# Nanobody substitutions against a Chitinophagaceae lipocalin family protein

Target sequence: MKKMILSMVAFAALVYSCSKDDDKDSTNELIVGKWSMESQYRNVVTNNVGKRDTTKFPAGIQTWEFTSNGKAYIYVMTAGGAARDTGDYSISGSNVIIKQKALADTFKLVTISSSSLQAYKKLISSSTKYTEYWFNYKKQ

Starting nanobody (VHH): QVQLVETGGGLVQPGGSLRLSCTASGFTVNDIFMTWYRQAPGKQRELVAVILPGSDFTNYTDSVRGRFTISRDNTKNMVYLQMNSLKPEDTAVYYCNVHFPFSWGQGTQVTVSS

Predicted starting complex, target first:
Amino acid sequence: MKKMILSMVAFAALVYSCSKDDDKDSTNELIVGKWSMESQYRNVVTNNVGKRDTTKFPAGIQTWEFTSNGKAYIYVMTAGGAARDTGDYSISGSNVIIKQKALADTFKLVTISSSSLQAYKKLISSSTKYTEYWFNYKKQ
Amino acid sequence: QVQLVETGGGLVQPGGSLRLSCTASGFTVNDIFMTWYRQAPGKQRELVAVILPGSDFTNYTDSVRGRFTISRDNTKNMVYLQMNSLKPEDTAVYYCNVHFPFSWGQGTQVTVSS
Repeated sequence: MKKMILSMVAFAALVYSCSKDDDKDSTNELIVGKWSMESQYRNVVTNNVGKRDTTKFPAGIQTWEFTSNGKAYIYVMTAGGAARDTGDYSISGSNVIIKQKALADTFKLVTISSSSLQAYKKLISSSTKYTEYWFNYKKQ
Repeated sequence: QVQLVETGGGLVQPGGSLRLSCTASGFTVNDIFMTWYRQAPGKQRELVAVILPGSDFTNYTDSVRGRFTISRDNTKNMVYLQMNSLKPEDTAVYYCNVHFPFSWGQGTQVTVSS
């Protein structure tokens, strides 16, 4: 039964294997492009008590760009043109890891679609204080 | 751990000056571009100034050009914003920022009132 199902389902099993890779490839495909920061939610937690605020950004002022060849660009638009930083990125599960020189930074992708993404980051200050960020981006 | 701390805000009369300081830890300020932003209550956060890595190339939003100067002290790992000829419309919380590794300071209040 098991071997016969694998034999008769080998075609389907190959299709399912491709389907498993499609979810990872779908994230790798969806992230490619230019993303404009729209807003940021911040939660500052001190002794388990959170204090939240929201920051809104003009369109096109802060952007991320991810390329199909693994480059990450971070733009800040000025009156004289965009200032740009460059790093390499990779995706591990729901995490985007960006590396530049000796530095690395990691964001969790909470959601991603063809038009929007939300990234999450937690910064620990002490055993009783940490800050959480949710970054909301729109595809350009 | 990456951290940014702004200091130097305060109350100043129109036409006055202030110098803001941003102390960075966990990275080198000369390795990446550094920015100052500001946010007035109920408004979107706006870019003020940028300084590029490895050089003293700087740029500014039009409303502060010629009045504000961003600079860097690599030996202290600090970034400054010198604000001259201050106007009431410069009243805001000022933030230093690094986009990689991502961090904001908690901000410093600048109030320009007649």

The site lay mostly on the lipocalin's strands. In the starting model, the binder's CDR3 covered a largely hydrophobic surface that included target I74, I98, L103, F107 and F135. CDR1 and CDR2 met target V76, T78 and A83 to D85, while framework residues reached target T55 to P58.

All structures and binding outcomes here were computed, and none came from experiment. Numbering is sequential along each chain and follows no antibody scheme. Each mutant was built on and compared with the incumbent, the best design up to that point.

## F27M and P101K

The mutant combining F27M in CDR1 and P101K in CDR3 came out behind the starting design in the prediction. Binder F27 and P101 had both rested against target L103, and P101 also met target D105. The mutant could not be placed reliably, so its contacts were unknown, and neither substitution could be blamed alone.

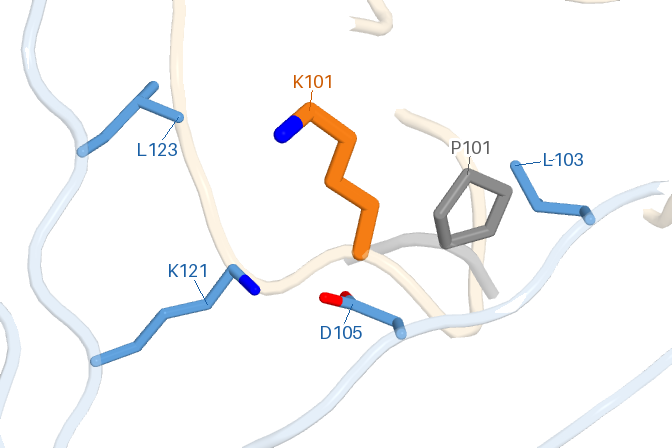
P101K beside target L103, D105, K121 and L123, with the old side chain in gray, the new one in orange and target residues in blue. Dashes in these pictures mark polar contacts in a single prediction; the text counts only contacts that most of the models share.

## D31T and H99F

D31T in CDR1 with H99F in CDR3 also came out behind. Binder D31 had formed a salt bridge with target K101, and binder H99 had hydrogen-bonded to target Q62 beside I74 and V76. No dependable model of the complex emerged. Threonine lacks the charge and phenylalanine the ring nitrogens for those interactions, so either loss may have mattered.

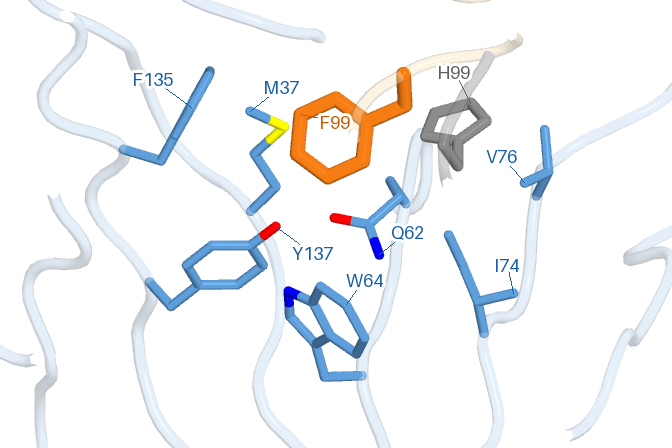
H99F among target residues including Q62, I74, V76 and F135.

## L52T

L52T in CDR2 came out ahead in the prediction and became the incumbent. Leucine had only grazed target A83, whereas threonine settled against it, perhaps because a shorter side chain fitted more easily. Elsewhere, binder Y37 gained a hydrogen bond to target Q62, and binder R45 lost one to target T55.

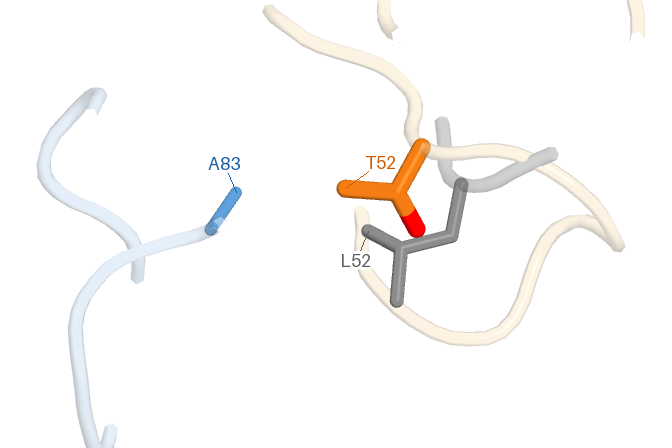
L52T next to target A83.

## F57I

F57I in the binder's CDR2 finished about level with the incumbent and was not kept. Neither side chain held a lasting contact with the target, which may explain the tolerance. Binder F100 shifted from target I74 to L103 and A104, and binder Y37 lost its hydrogen bond to target Q62, with no clear net effect.

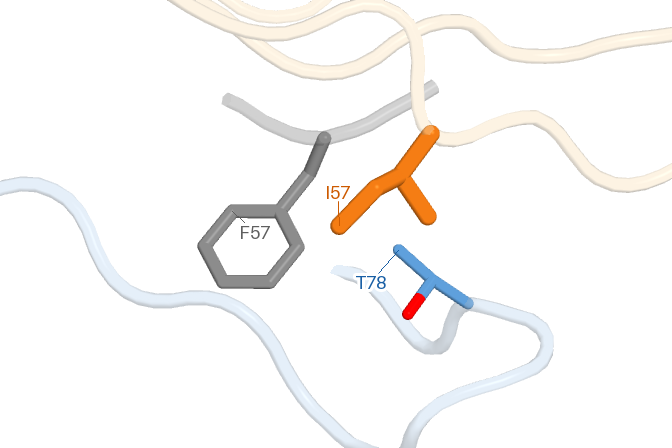
Binder F57I near target T78.

## F102D

The prediction put F102D in CDR3 far behind. Binder F102 had sat among target F107, K121, L123, Y133 and F135, with a backbone hydrogen bond to target D105. The mutant's position was uncertain, but aspartate probably suited this spot poorly, bringing a negative charge into mostly nonpolar surroundings near another aspartate.

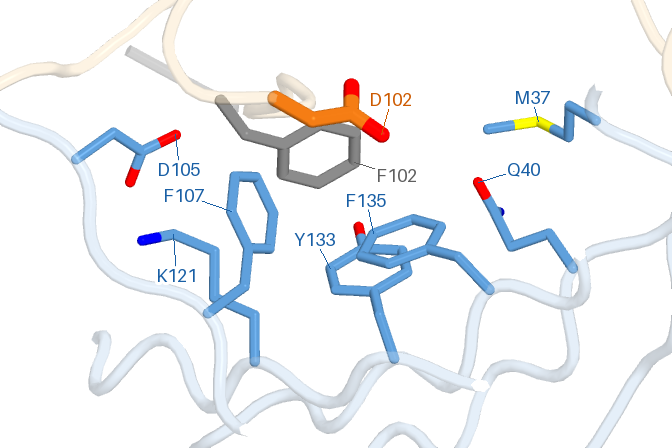
F102D laid onto the earlier design's pose, with target residues including D105, F107, Y133 and F135.

## F27V and F102M

Together, F27V and F102M came out behind. They removed the binder rings that had touched target L103 and the target cluster of F107, Y133 and F135, respectively, and the resulting complex was poorly defined. Both replacements were hydrophobic, suggesting that size or shape also mattered at one or both positions.

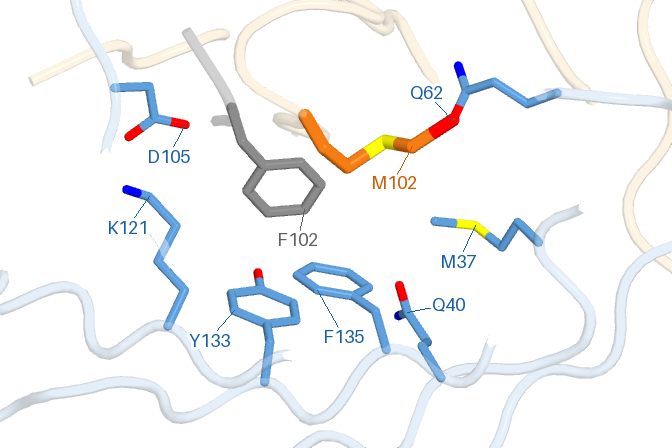
F102M with nearby target residues including M37, Q40, Y133 and F135.

## P101S

On its own, P101S fell behind in the prediction. The binder's proline had lain against target L103 and D105, and the serine mutant had no trustworthy placement. Proline restricts the backbone, so it may have helped hold CDR3 in a shape that presented the neighbouring F100 and F102 to the target.

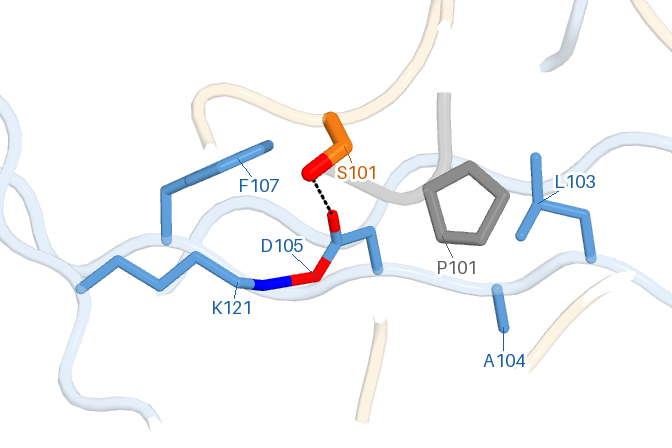
P101S alongside target L103, A104, D105, F107 and K121.

## F102V

F102V came out behind the incumbent. The binder's phenylalanine had reached target F107, Y133 and F135, while valine's contacts could not be established. A short, branched side chain probably could not fill the same space, despite being nonpolar.

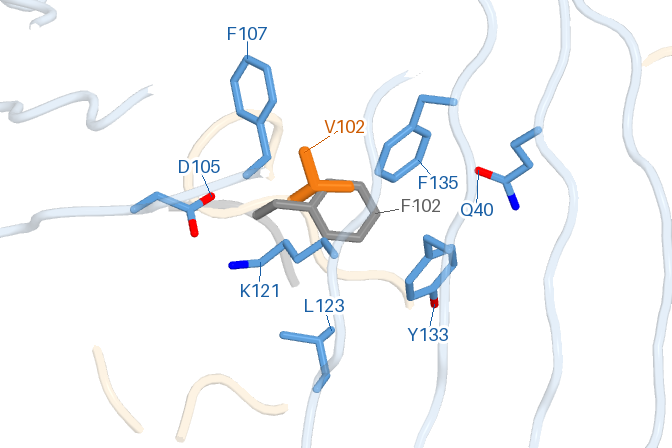
F102V facing target residues including F107, L123, Y133 and F135.

## S103G

S103G in CDR3 left the prediction essentially unchanged, so the incumbent stayed. Serine had only brushed target L123 and glycine made no persistent contact, suggesting that this side chain contributed little. Binder F100 again traded target I74 for L103 and A104.

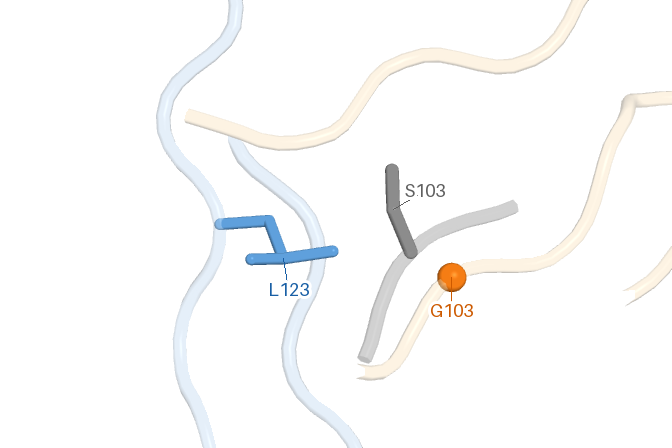
S103G near target L123.

## D31S

The D31S mutant came out behind. In the incumbent, binder D31 had only marginal contact with target D85, Q100 and K101, and the mutant gave no reliable arrangement to compare. Such light contacts did not explain the result, although attraction to target K101 may still have counted.

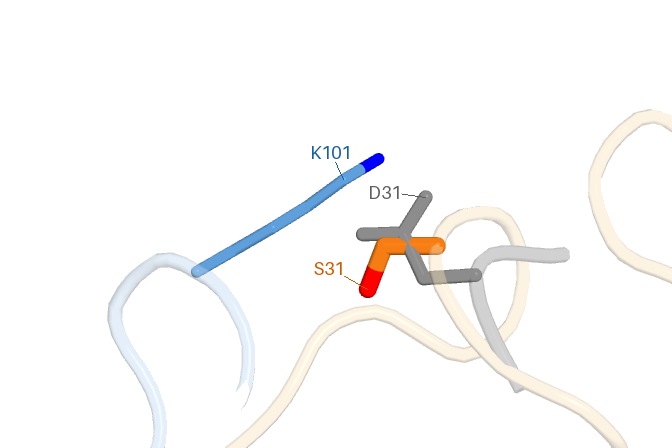
D31S beside target K101.

## H99Y

With H99Y, the design dropped behind in the prediction. Binder H99 had fitted against target Q62 and I74, whereas tyrosine's position remained unresolved. A larger ring may have crowded this spot, which would also be consistent with the earlier mutant containing H99F.

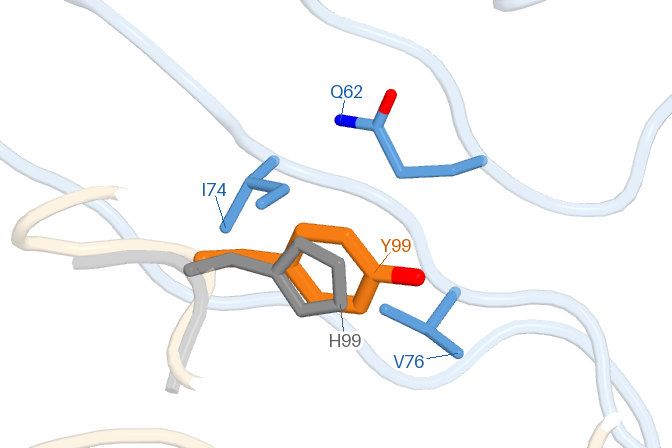
H99Y with target Q62, I74 and V76.

## F102S

F102S came out behind. It replaced the binder ring lying among target F107, Y133 and F135 with a small polar group, and no convincing complex was modelled. As with valine, the likely cost was lost contact with the target's aromatic cluster.

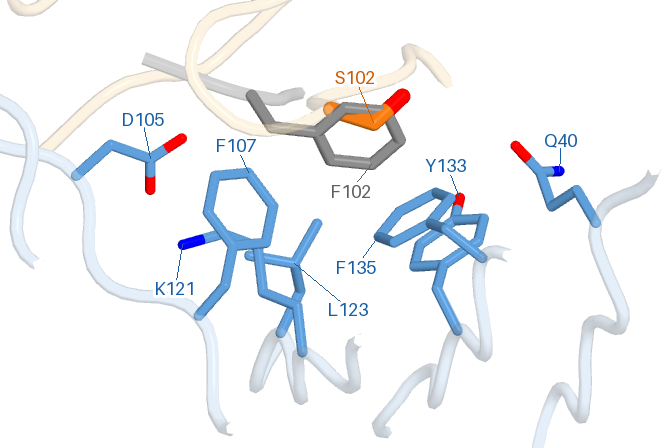
F102S superimposed on the earlier design's pose, with target residues including F107, Y133 and F135.

## D31Q and P101N

Pairing D31Q with P101N left the mutant far behind in the prediction. The binder lost both the negative charge near target K101 and the proline against target L103 and D105, and its new contacts were uncertain. Serine had been unfavorable at each position, so two costs may have combined, though their shares could not be separated.

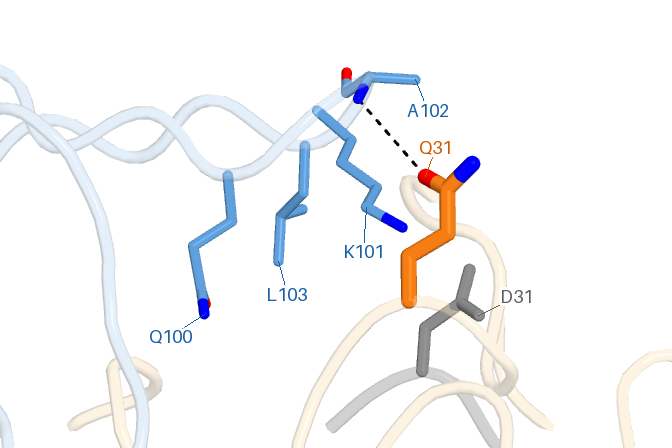
D31Q beside target Q100, K101, A102 and L103.

## D31L

D31L alone came out far behind. Leucine put a nonpolar group where binder D31 had skirted target D85, Q100 and K101, and the mutant could not be positioned with confidence. Every replacement tried here removed the charge, and leucine may have suited these polar surroundings especially badly. The faint original contacts did not account for so large a drop.

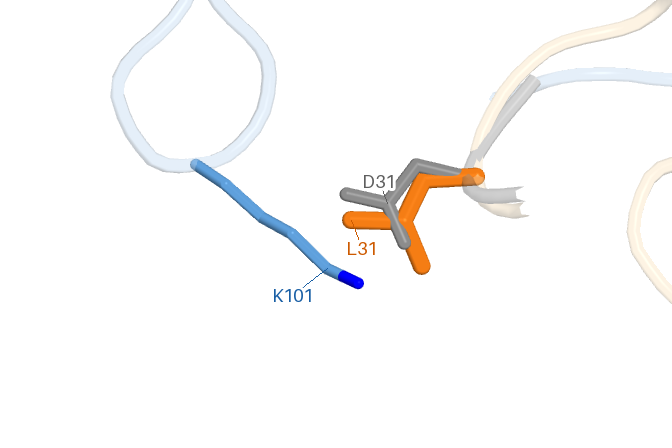
D31L laid onto the earlier design's pose near target K101.

## F33V

F33V in CDR1 came out far ahead in the prediction and joined L52T in the incumbent. Binder F33 had spread across target I74, V76, A83, R84 and D85. Valine kept to target A83, R84 and D85 and added a backbone hydrogen bond to D85. Binder T35 gained contact with target V76, and binder F100 with target L103 and A104. The smaller side chain plausibly let the binder sit closer to the strands.

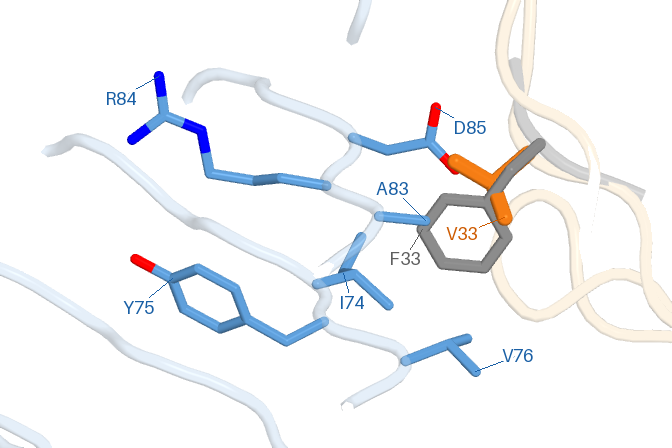
F33V with target residues including I74, V76, A83, R84 and D85.

## I32K and F102Y

I32K in CDR1 together with F102Y came out ahead, and both were carried forward. Binder I32 had leaned on target D85, whereas lysine hydrogen-bonded to target Q100. Binder Y102 retained the contacts with target F107, Y133 and F135 and the backbone hydrogen bond to D105. It also reached target M37 and Q40, with a hydrogen bond to Q40 and a backbone one to K121.

Binder W104 and G105 gained backbone hydrogen bonds to target Y133 and R42, respectively. In exchange, binder F27 left target L103, binder P101 left target D105, and binder V33 lost its hydrogen bond to target D85. Tyrosine may have helped by adding a polar tip while preserving the ring, but neither substitution was tested alone.

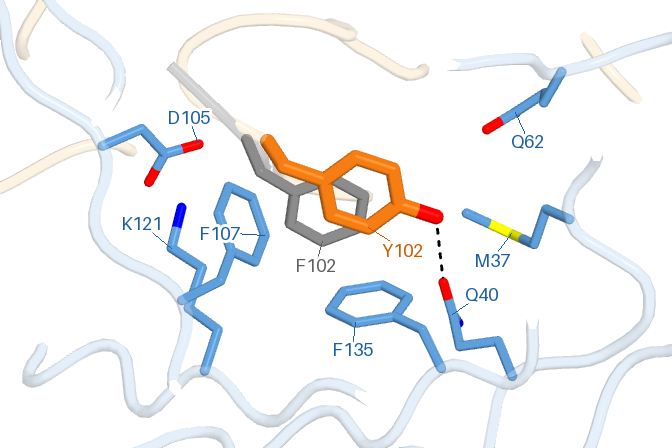
F102Y among target residues including M37, Q40, F107 and F135.

## F57E and Y102I

The mutant carrying binder F57E and Y102I came out behind, leaving the incumbent in place. Binder F57 had by then come to touch target G81, while glutamate found no stable partner. Binder I102 kept target F107, F135 and the backbone bond to D105, but lost M37, Q40, K121 and Y133. Among other shifts, binder L47 gained target T78 and binder F100 lost target L103. A cost from removing the ring would fit the other results at binder position 102, although F57E may have contributed.

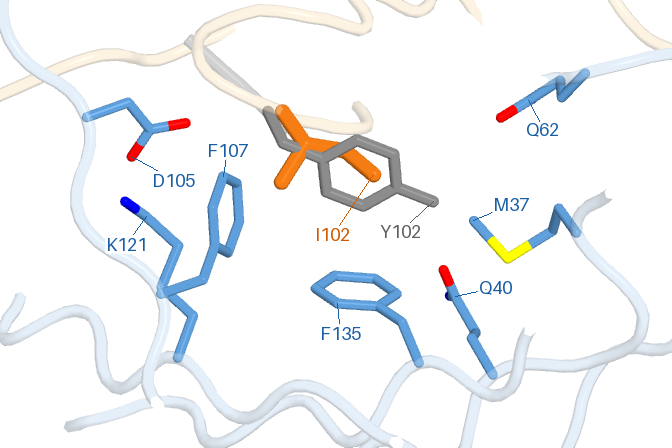
Y102I with target residues including M37, Q40, D105, F107 and F135.

## I32K, F33V, L52T and F102Y together

The best design overall carried these four substitutions and came out far ahead of the start in the prediction. Its interface was modelled with moderate confidence.

Final sequence: QVQLVETGGGLVQPGGSLRLSCTASGFTVNDKVMTWYRQAPGKQRELVAVITPGSDFTNYTDSVRGRFTISRDNTKNMVYLQMNSLKPEDTAVYYCNVHFPYSWGQGTQVTVSS

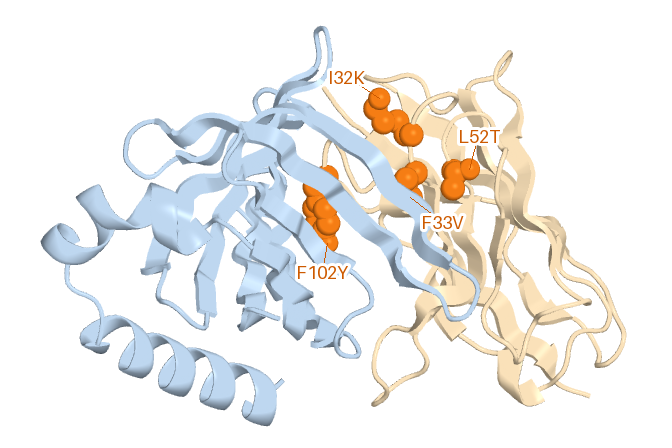
The whole final complex, with the target in pale blue, the binder in pale orange and the side chains that differ from the start as orange spheres.

## What the predictions favored

The predictions favored an aromatic residue at binder position 102, set against target F107, Y133 and F135, where tyrosine could also hydrogen-bond to target Q40. Nearby, they favored histidine at binder 99, against target Q62 and I74, and proline at binder 101, possibly for loop shape. Binder F100 and the framework residues Y37, R45 and W104 also carried the modelled interface but were never varied.

Around target A83, compact side chains did better than bulky ones, with valine preferred at binder 33 and threonine at binder 52. Aspartate was favored at binder 31, near target K101, while lysine at binder 32 had support only alongside F102Y. Binder positions 57 and 103 tolerated isoleucine and glycine, respectively.

For predicted binding, the changes to avoid in the binder were losing the ring at 102, especially to aspartate, removing the charge at 31, especially with leucine, enlarging the ring at 99, and replacing the proline at 101.